# Side-chain replacements in a minibinder against a Mesorhizobium response regulator

The starting design was a 69-residue minibinder of two helices joined by a loop. Modelling could not settle where it sat on its target, a response regulator from Mesorhizobium.

Target sequence: MGVEKQTVLVLEDEVLISMDVEEALIEAGFHVAALRSCVDAAAFLADHRPDAAVLDVRLTDGDCSAIARHLVDQGVPFVVHTGMISEGQDPVFLLGARVTKPAGATAIVDRVKALLTVA

Starting binder: QNELERDFEERARLLRRDYQEQLRRIREHYEPEGDPEEEAERIAYVRRRYREVMERLRRRFRRRRRRAQ

Predicted complex (target, then binder):
Amino acid sequence: MGVEKQTVLVLEDEVLISMDVEEALIEAGFHVAALRSCVDAAAFLADHRPDAAVLDVRLTDGDCSAIARHLVDQGVPFVVHTGMISEGQDPVFLLGARVTKPAGATAIVDRVKALLTVA
Amino acid sequence: QNELERDFEERARLLRRDYQEQLRRIREHYEPEGDPEEEAERIAYVRRRYREVMERLRRRFRRRRRRAQ
């Protein structure tokens, strides 16, 4: 059983960003569940509890506010990978640690590590 | 194995398709009345980023294949 590695859910629909973050997290020693839609993320979370998550605020099939609320309810820390701060975002995203685009995948990995060390 | 190779090929194909789409969008954005220098800078940035991610994919694939032997 691979309990030694922690699992990070990555929810991002841009191929470049998703693969960059996933590969960087794998190199840092994490298992990664990389998903590109809220529907797929909801299905994953129905059967799994990741140790942390990286969320994009906006995806092609809507925003991730329901996913973020689920993570909060389960006590899963998360990074919000967002563009510019915009008004009208669901307040639940303020409960996550924000990393502003175009920060590189290294910044996201560092933030994930910090979340899992403190938590 | 076949699964490792299929996974790599699928990811590489998706990345190349996304790269070509990004180049298309950049060229279309600047085509009617553009700034050739700014266009070139955007293309170079996108090319660099995609090359970096593709190299990471290749590195991981080679590591996984050696472990599967």

However plausible they look, all structures and binding effects here were computed, not measured.

## Candidate 1: V53→I + R60→H

With V53→I + R60→H in place, the target was predicted to be engaged worse than by the starting design. Both replacements lay in binder helix 2, one enlarging a hydrophobic side chain and the other giving up a positive charge. Neither design docked reliably, so contacts could not explain the difference. The starting design remained the running best.

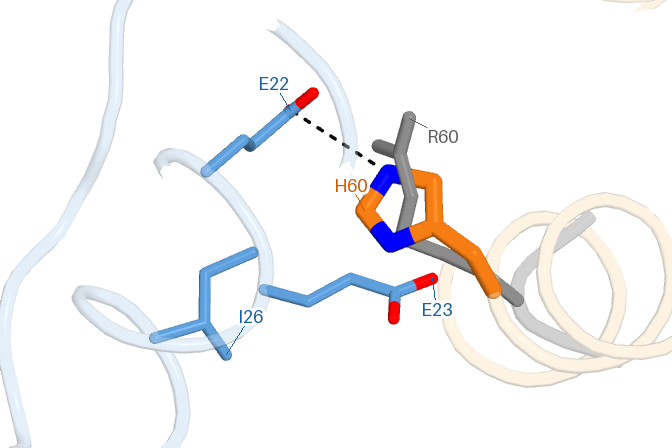
R60→H near target E22, E23 and I26, with the old binder laid onto the new pose, the old side chain gray, the new one orange and target residues blue. The close-ups each come from a single predicted structure, whose polar contacts are dashed; the description keeps to bonds found in a majority of the models.

## Candidate 2: Y50→L

The Y50→L replacement was about neutral for predicted affinity. The leucine, in helix 2, only grazed target L16, apparently too little hydrophobic contact to matter. It was not kept.

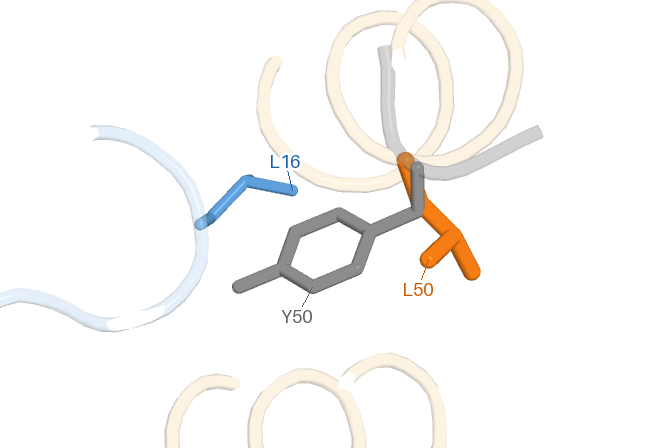
Y50→L beside target L16.

## Candidate 3: E52→R

The E52→R variant gained predicted affinity. The new arginine in helix 2 just reached target D20, whereas the starting design had no settled placement. So faint a contact explained little, but reversing the charge may have eased repulsion from the acidic target surface. This candidate became the running best.

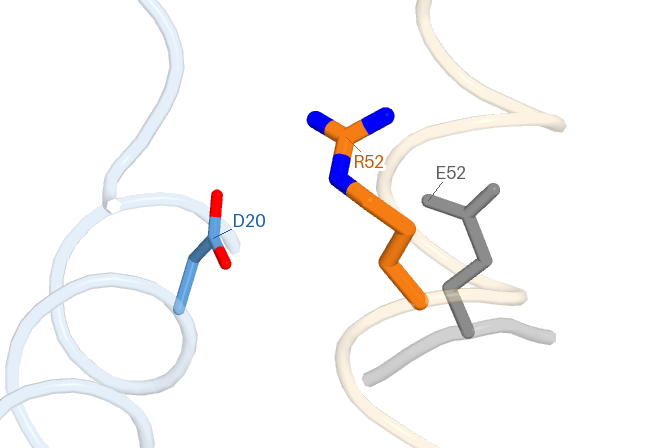
E52→R beside target D20.

## Candidate 4: L15→A

Carrying L15→A, the design was modelled as a far stronger binder than the running best. In helix 1, the leucine had rested against target L16 and M19, while alanine touched only M19. Binder D18 and Y50 now met target L16, and binder R49 shifted its packing from target D20 to I17. The smaller side chain probably let both helices settle around this hydrophobic patch. L15→A was carried forward with E52→R.

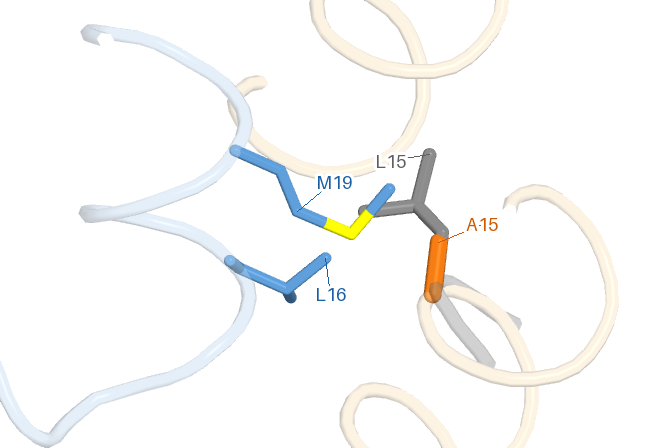
L15→A beside target L16 and M19.

## Candidate 5: Y50→F + R56→E

With Y50→F + R56→E, the binder was expected to bind much less tightly. In helix 2, Y50 had leaned on target L16, and R56 had formed salt bridges with target D20 and E27 while lying across E23 and A24. The variant had no reliable placement. A glutamate among those acids was the likelier cause, although the pair did not isolate it. Both replacements were dropped.

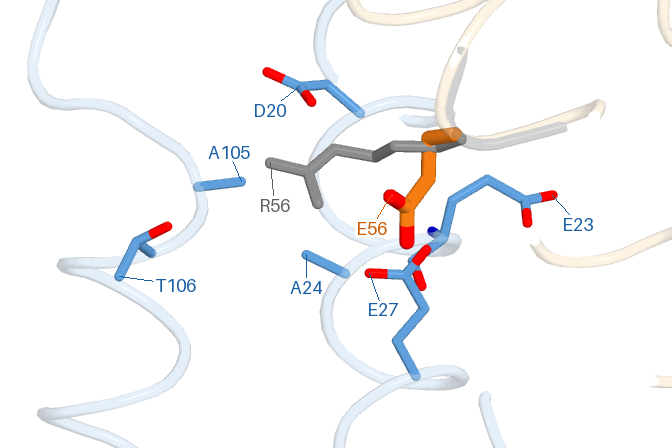
R56→E laid onto the earlier pose, near target D20, E23, A24 and E27.

## Candidate 6: R25→K

With R25→K in place, the modelled target was engaged about as well as by the running best. Neither side chain made a lasting target contact from this helix 1 position, and the charge was conserved. R25 stayed.

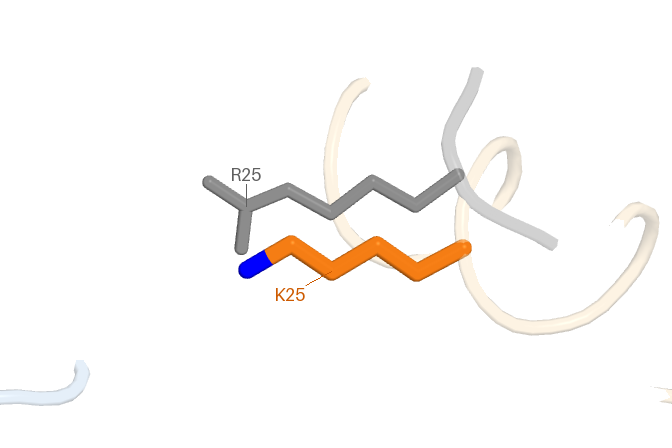
R25→K, with no target residue near enough to draw.

## Candidate 7: R59→A

The R59→A replacement reduced predicted affinity. The helix 2 arginine had made a salt bridge with target E27, and the short, uncharged alanine held no contact in its place. That lost charge pair probably accounted for the decline, and R59 was retained.

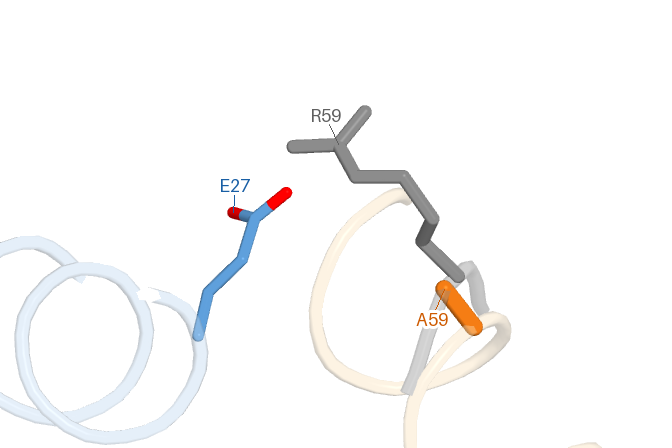
R59→A beside target E27.

## Candidate 8: R60→H

The R60→H variant lost a great deal of predicted affinity. Like arginine, histidine lay against target E23 and I26, but the salt bridge to E23 became a hydrogen bond. Target M19 also exchanged contact with binder L57 for binder L14. Since histidine is shorter and mostly neutral, the result suggested that packing and a hydrogen bond could not replace a positive charge here. The running best was unchanged.

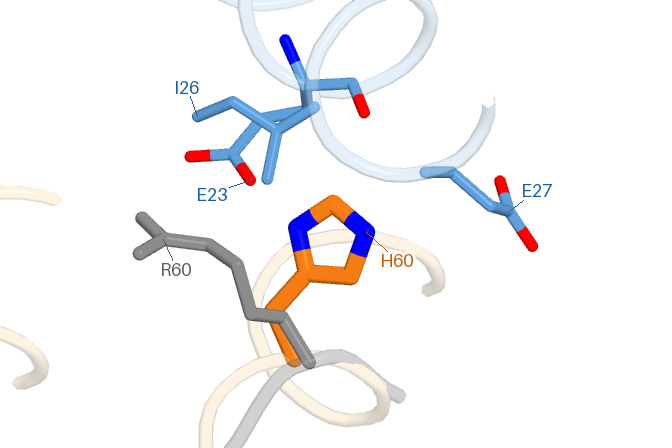
R60→H beside target E23, I26 and E27.

## Candidate 9: R56→K + R60→H

Carrying R56→K + R60→H, the design was predicted to be a far weaker binder than the running best. The two arginines had between them paired with target D20, E23 and E27, and without them the docking became uncertain. R60→H had been very costly alone, so whether lysine could serve at position 56 remained open. Neither was adopted.

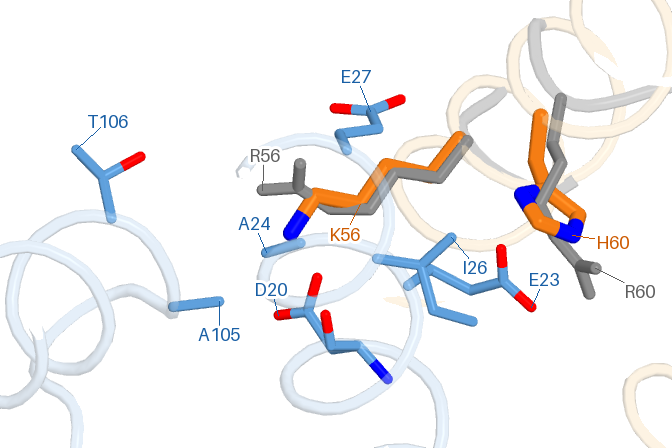
R56→K + R60→H laid onto the earlier pose, near target D20, E23, A24, I26 and E27.

## Candidate 10: V53→W + R59→W

With V53→W + R59→W, much looser binding was expected. Binder V53 had nestled among target L16, M19 and D20, and binder R59 had paired with target E27. No dependable arrangement emerged for the variant. Tryptophan may have been too bulky for the first site and could not form a salt bridge at the second, but the two effects were inseparable. The pair was discarded.

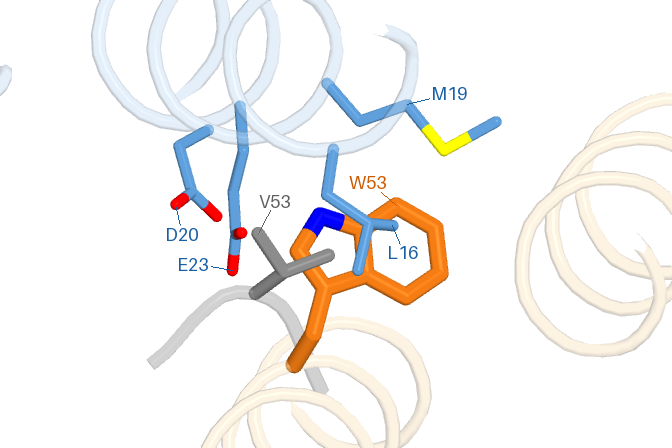
V53→W among target L16, M19, D20 and E23.

## Candidate 11: R56→Y

With R56→Y in place, computed engagement of the target was far worse than with the running best. The binder no longer found a convincing placement. Tyrosine offers a packing surface and a hydroxyl, but no charge to span target D20 and E27 as arginine had. This single replacement pointed to R56 as an anchor, and the arginine was kept.

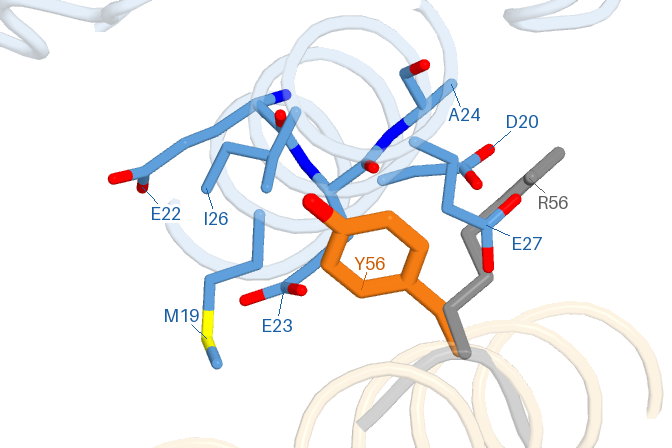
R56→Y laid onto the earlier pose, near target D20, E23, A24 and E27.

## Candidate 12: Q22→A

The Q22→A replacement sharply reduced predicted affinity. The helix 1 glutamine had only brushed target E14 and L16, and alanine held on to neither. Target M19 again traded binder L57 for binder L14. A polar interaction near target E14 may have mattered, but these small changes did not explain so large a loss. Q22 stayed.

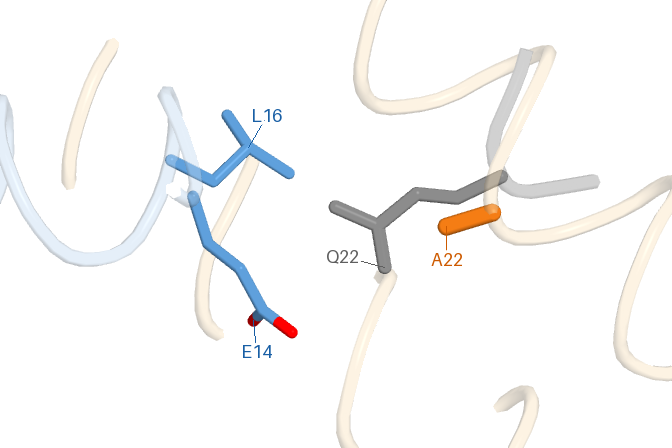
Q22→A beside target E14 and L16.

## Candidate 13: Y50→L + R56→E

The Y50→L + R56→E variant suffered a large loss of predicted affinity. Binder Y50 had touched target L16 and binder R56 had bridged target D20 and E27, but the variant could not be placed with any certainty. Y50→L had been neutral in the starting design, so charge repulsion at position 56 was again the more plausible cause. The candidate was set aside.

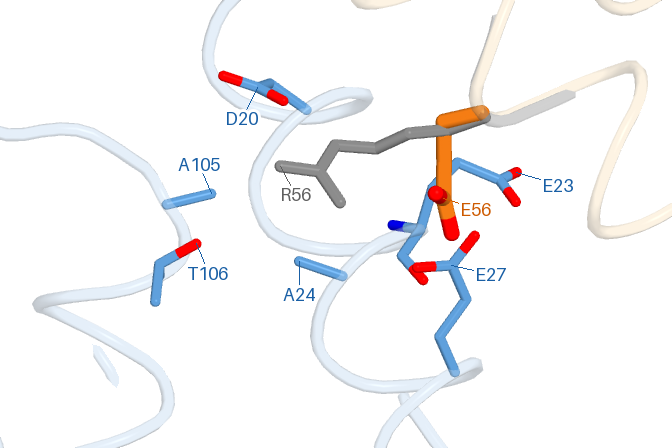
R56→E superimposed on the earlier pose, near target D20, E23, A24 and E27.

## Candidate 14: P32→R + E33→V

Carrying P32→R + E33→V, the design was predicted to bind much like the running best. Both positions lay in the binder's loop, with no persistent target contact before or after. Making the binder more positive away from the interface seemed to bring nothing, and the original loop was retained.

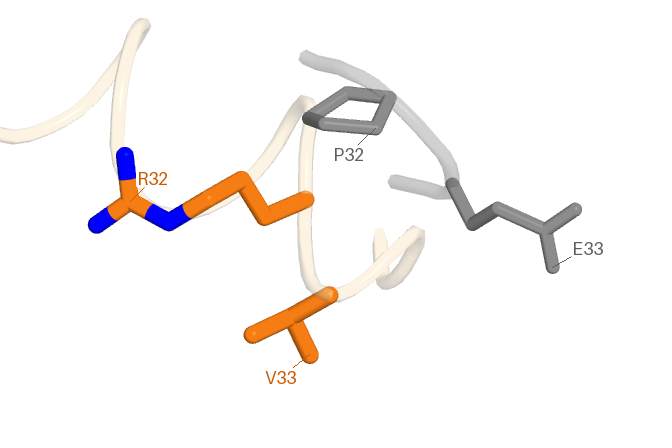
P32→R + E33→V, with the old binder laid onto the new pose and no target residue near enough to draw.

## Candidate 15: Q22→E + R60→D

With Q22→E + R60→D, the binder was expected to bind far less tightly. Binder Q22 had sat near target E14, and binder R60 had paired with target E23. Each replacement thus set an acid opposite an acid, and either repulsion could have caused the uncertain docking that followed. Neither was carried forward.

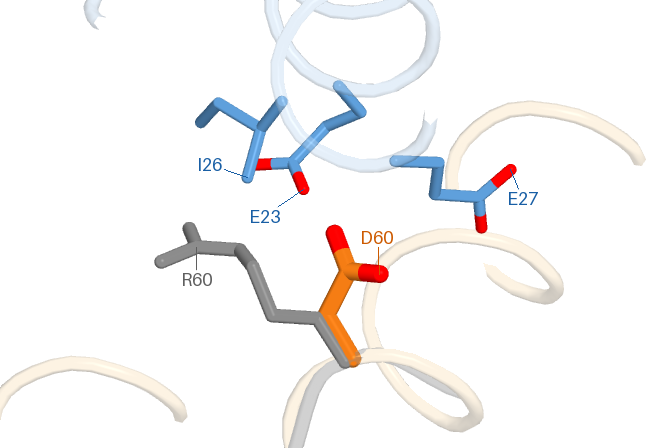
R60→D laid onto the earlier pose, near target E23, I26 and E27.

## Candidate 16: D18→A + L57→I

With D18→A + L57→I in place, the target was predicted to be engaged better than by the running best. In helix 1, alanine kept the aspartate's packing against target V15 and L16 but gave up its hydrogen bond to the L16 backbone. In helix 2, isoleucine kept the leucine's contact with target E23 and released M19. Binder L14 picked up target M19, while binder V53 lost target L16.

Removing a charge from a hydrophobic contact may have outweighed the lost hydrogen bond, though neither replacement was tested alone. Both entered the running best.

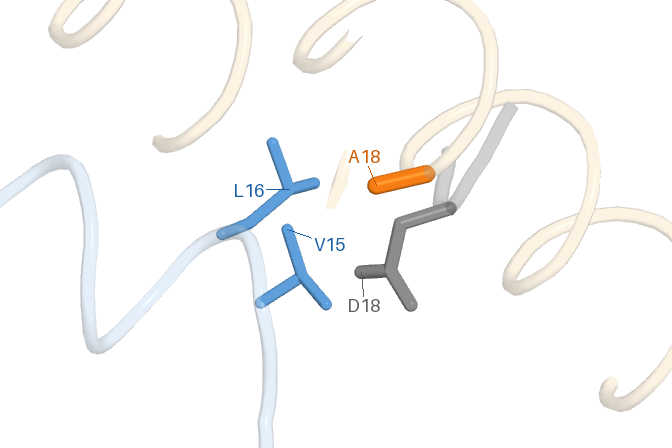
D18→A beside target V15 and L16.

## Candidate 17: A15→V + Y19→I

The A15→V + Y19→I replacements reduced predicted affinity. In helix 1, valine still met target M19, but isoleucine only skimmed target L16, where the tyrosine had packed. Binder Q22 gained packing against target L16, while binder Y50 lost it and binder L14 lost target V15. Extra bulk at position 15, the missing ring at 19, or both may have loosened the fit. Both were rejected.

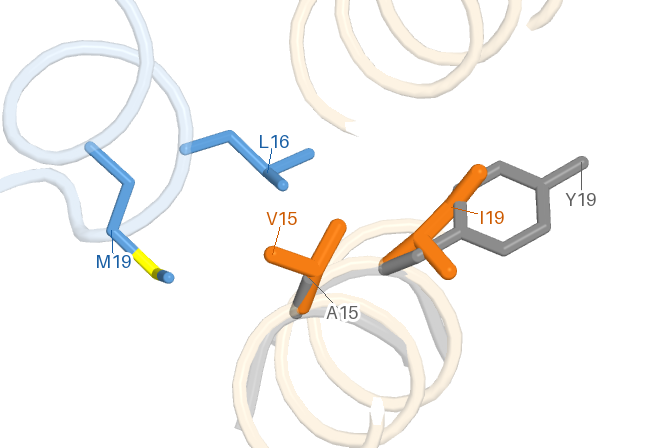
A15→V + Y19→I beside target L16 and M19.

## Candidate 18: Y50→F

The Y50→F variant roughly kept its predicted affinity. Either ring lay against target L16, so the hydroxyl appeared dispensable. Although the background differed, this also supported R56→E as the main liability in candidate 5. Y50 was retained.

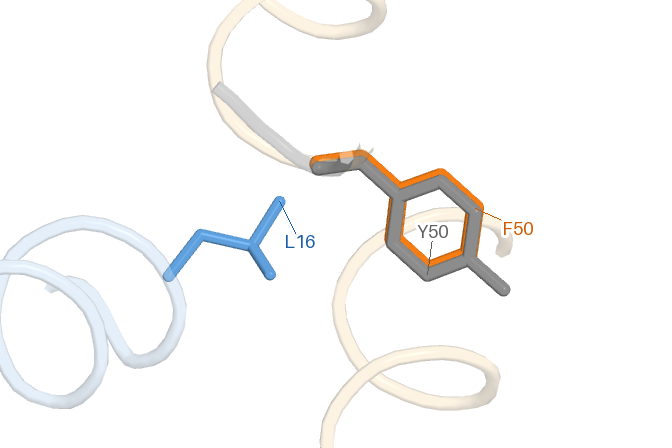
Y50→F beside target L16.

## L15→A + D18→A + E52→R + L57→I

The best design overall was candidate 16, predicted to bind far better than the start and to form a well-defined interface.

Final binder: QNELERDFEERARLARRAYQEQLRRIREHYEPEGDPEEEAERIAYVRRRYRRVMERIRRRFRRRRRRAQ

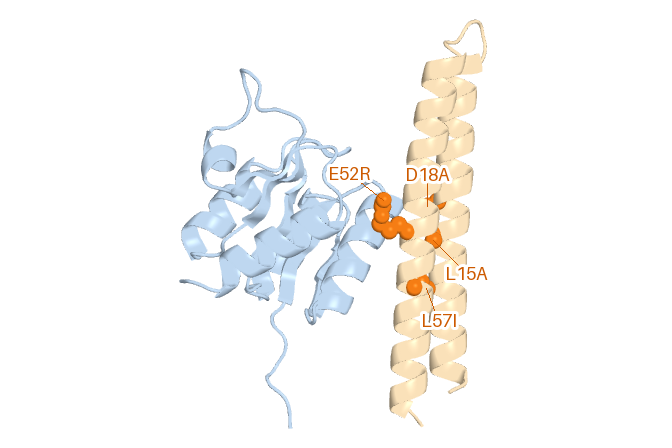
The whole final complex, with the target pale blue, the binder pale orange and side chains that differ from the start as orange spheres.

## What the predictions favored

The predictions favored a close nonpolar fit around target V15, L16 and M19. Alanine suited binder position 15 much better than leucine, and alanine at 18 was favored in combination with isoleucine at 57, which lay against target E23. Binder L14, Y19, Y50 and V53 completed the cover of the patch, with tyrosine or phenylalanine serving at 50. At its edge, glutamine was preferred at binder position 22, where it hydrogen-bonded to target E14 in the final model.

The target's acidic stretch called for long, positive side chains. Binder R49 and R52 paired with target D20, R56 with target D20 and E27, R59 with target E27, and R60 with target E23. Binder R11 added salt bridges to target E22 and E23. Single replacements supported arginine at 52 and 59 and especially at 56 and 60, while 11 and 49 were never varied.

Changes at binder position 25 and in the loop offered no gain. The predictions argued against trading the tested interface arginines for neutral or acidic residues, trimming Q22 to alanine, or restoring bulk at 15. Less certainly, since the evidence came only from paired replacements, they also disfavored enlarging V53 or removing the ring of Y19.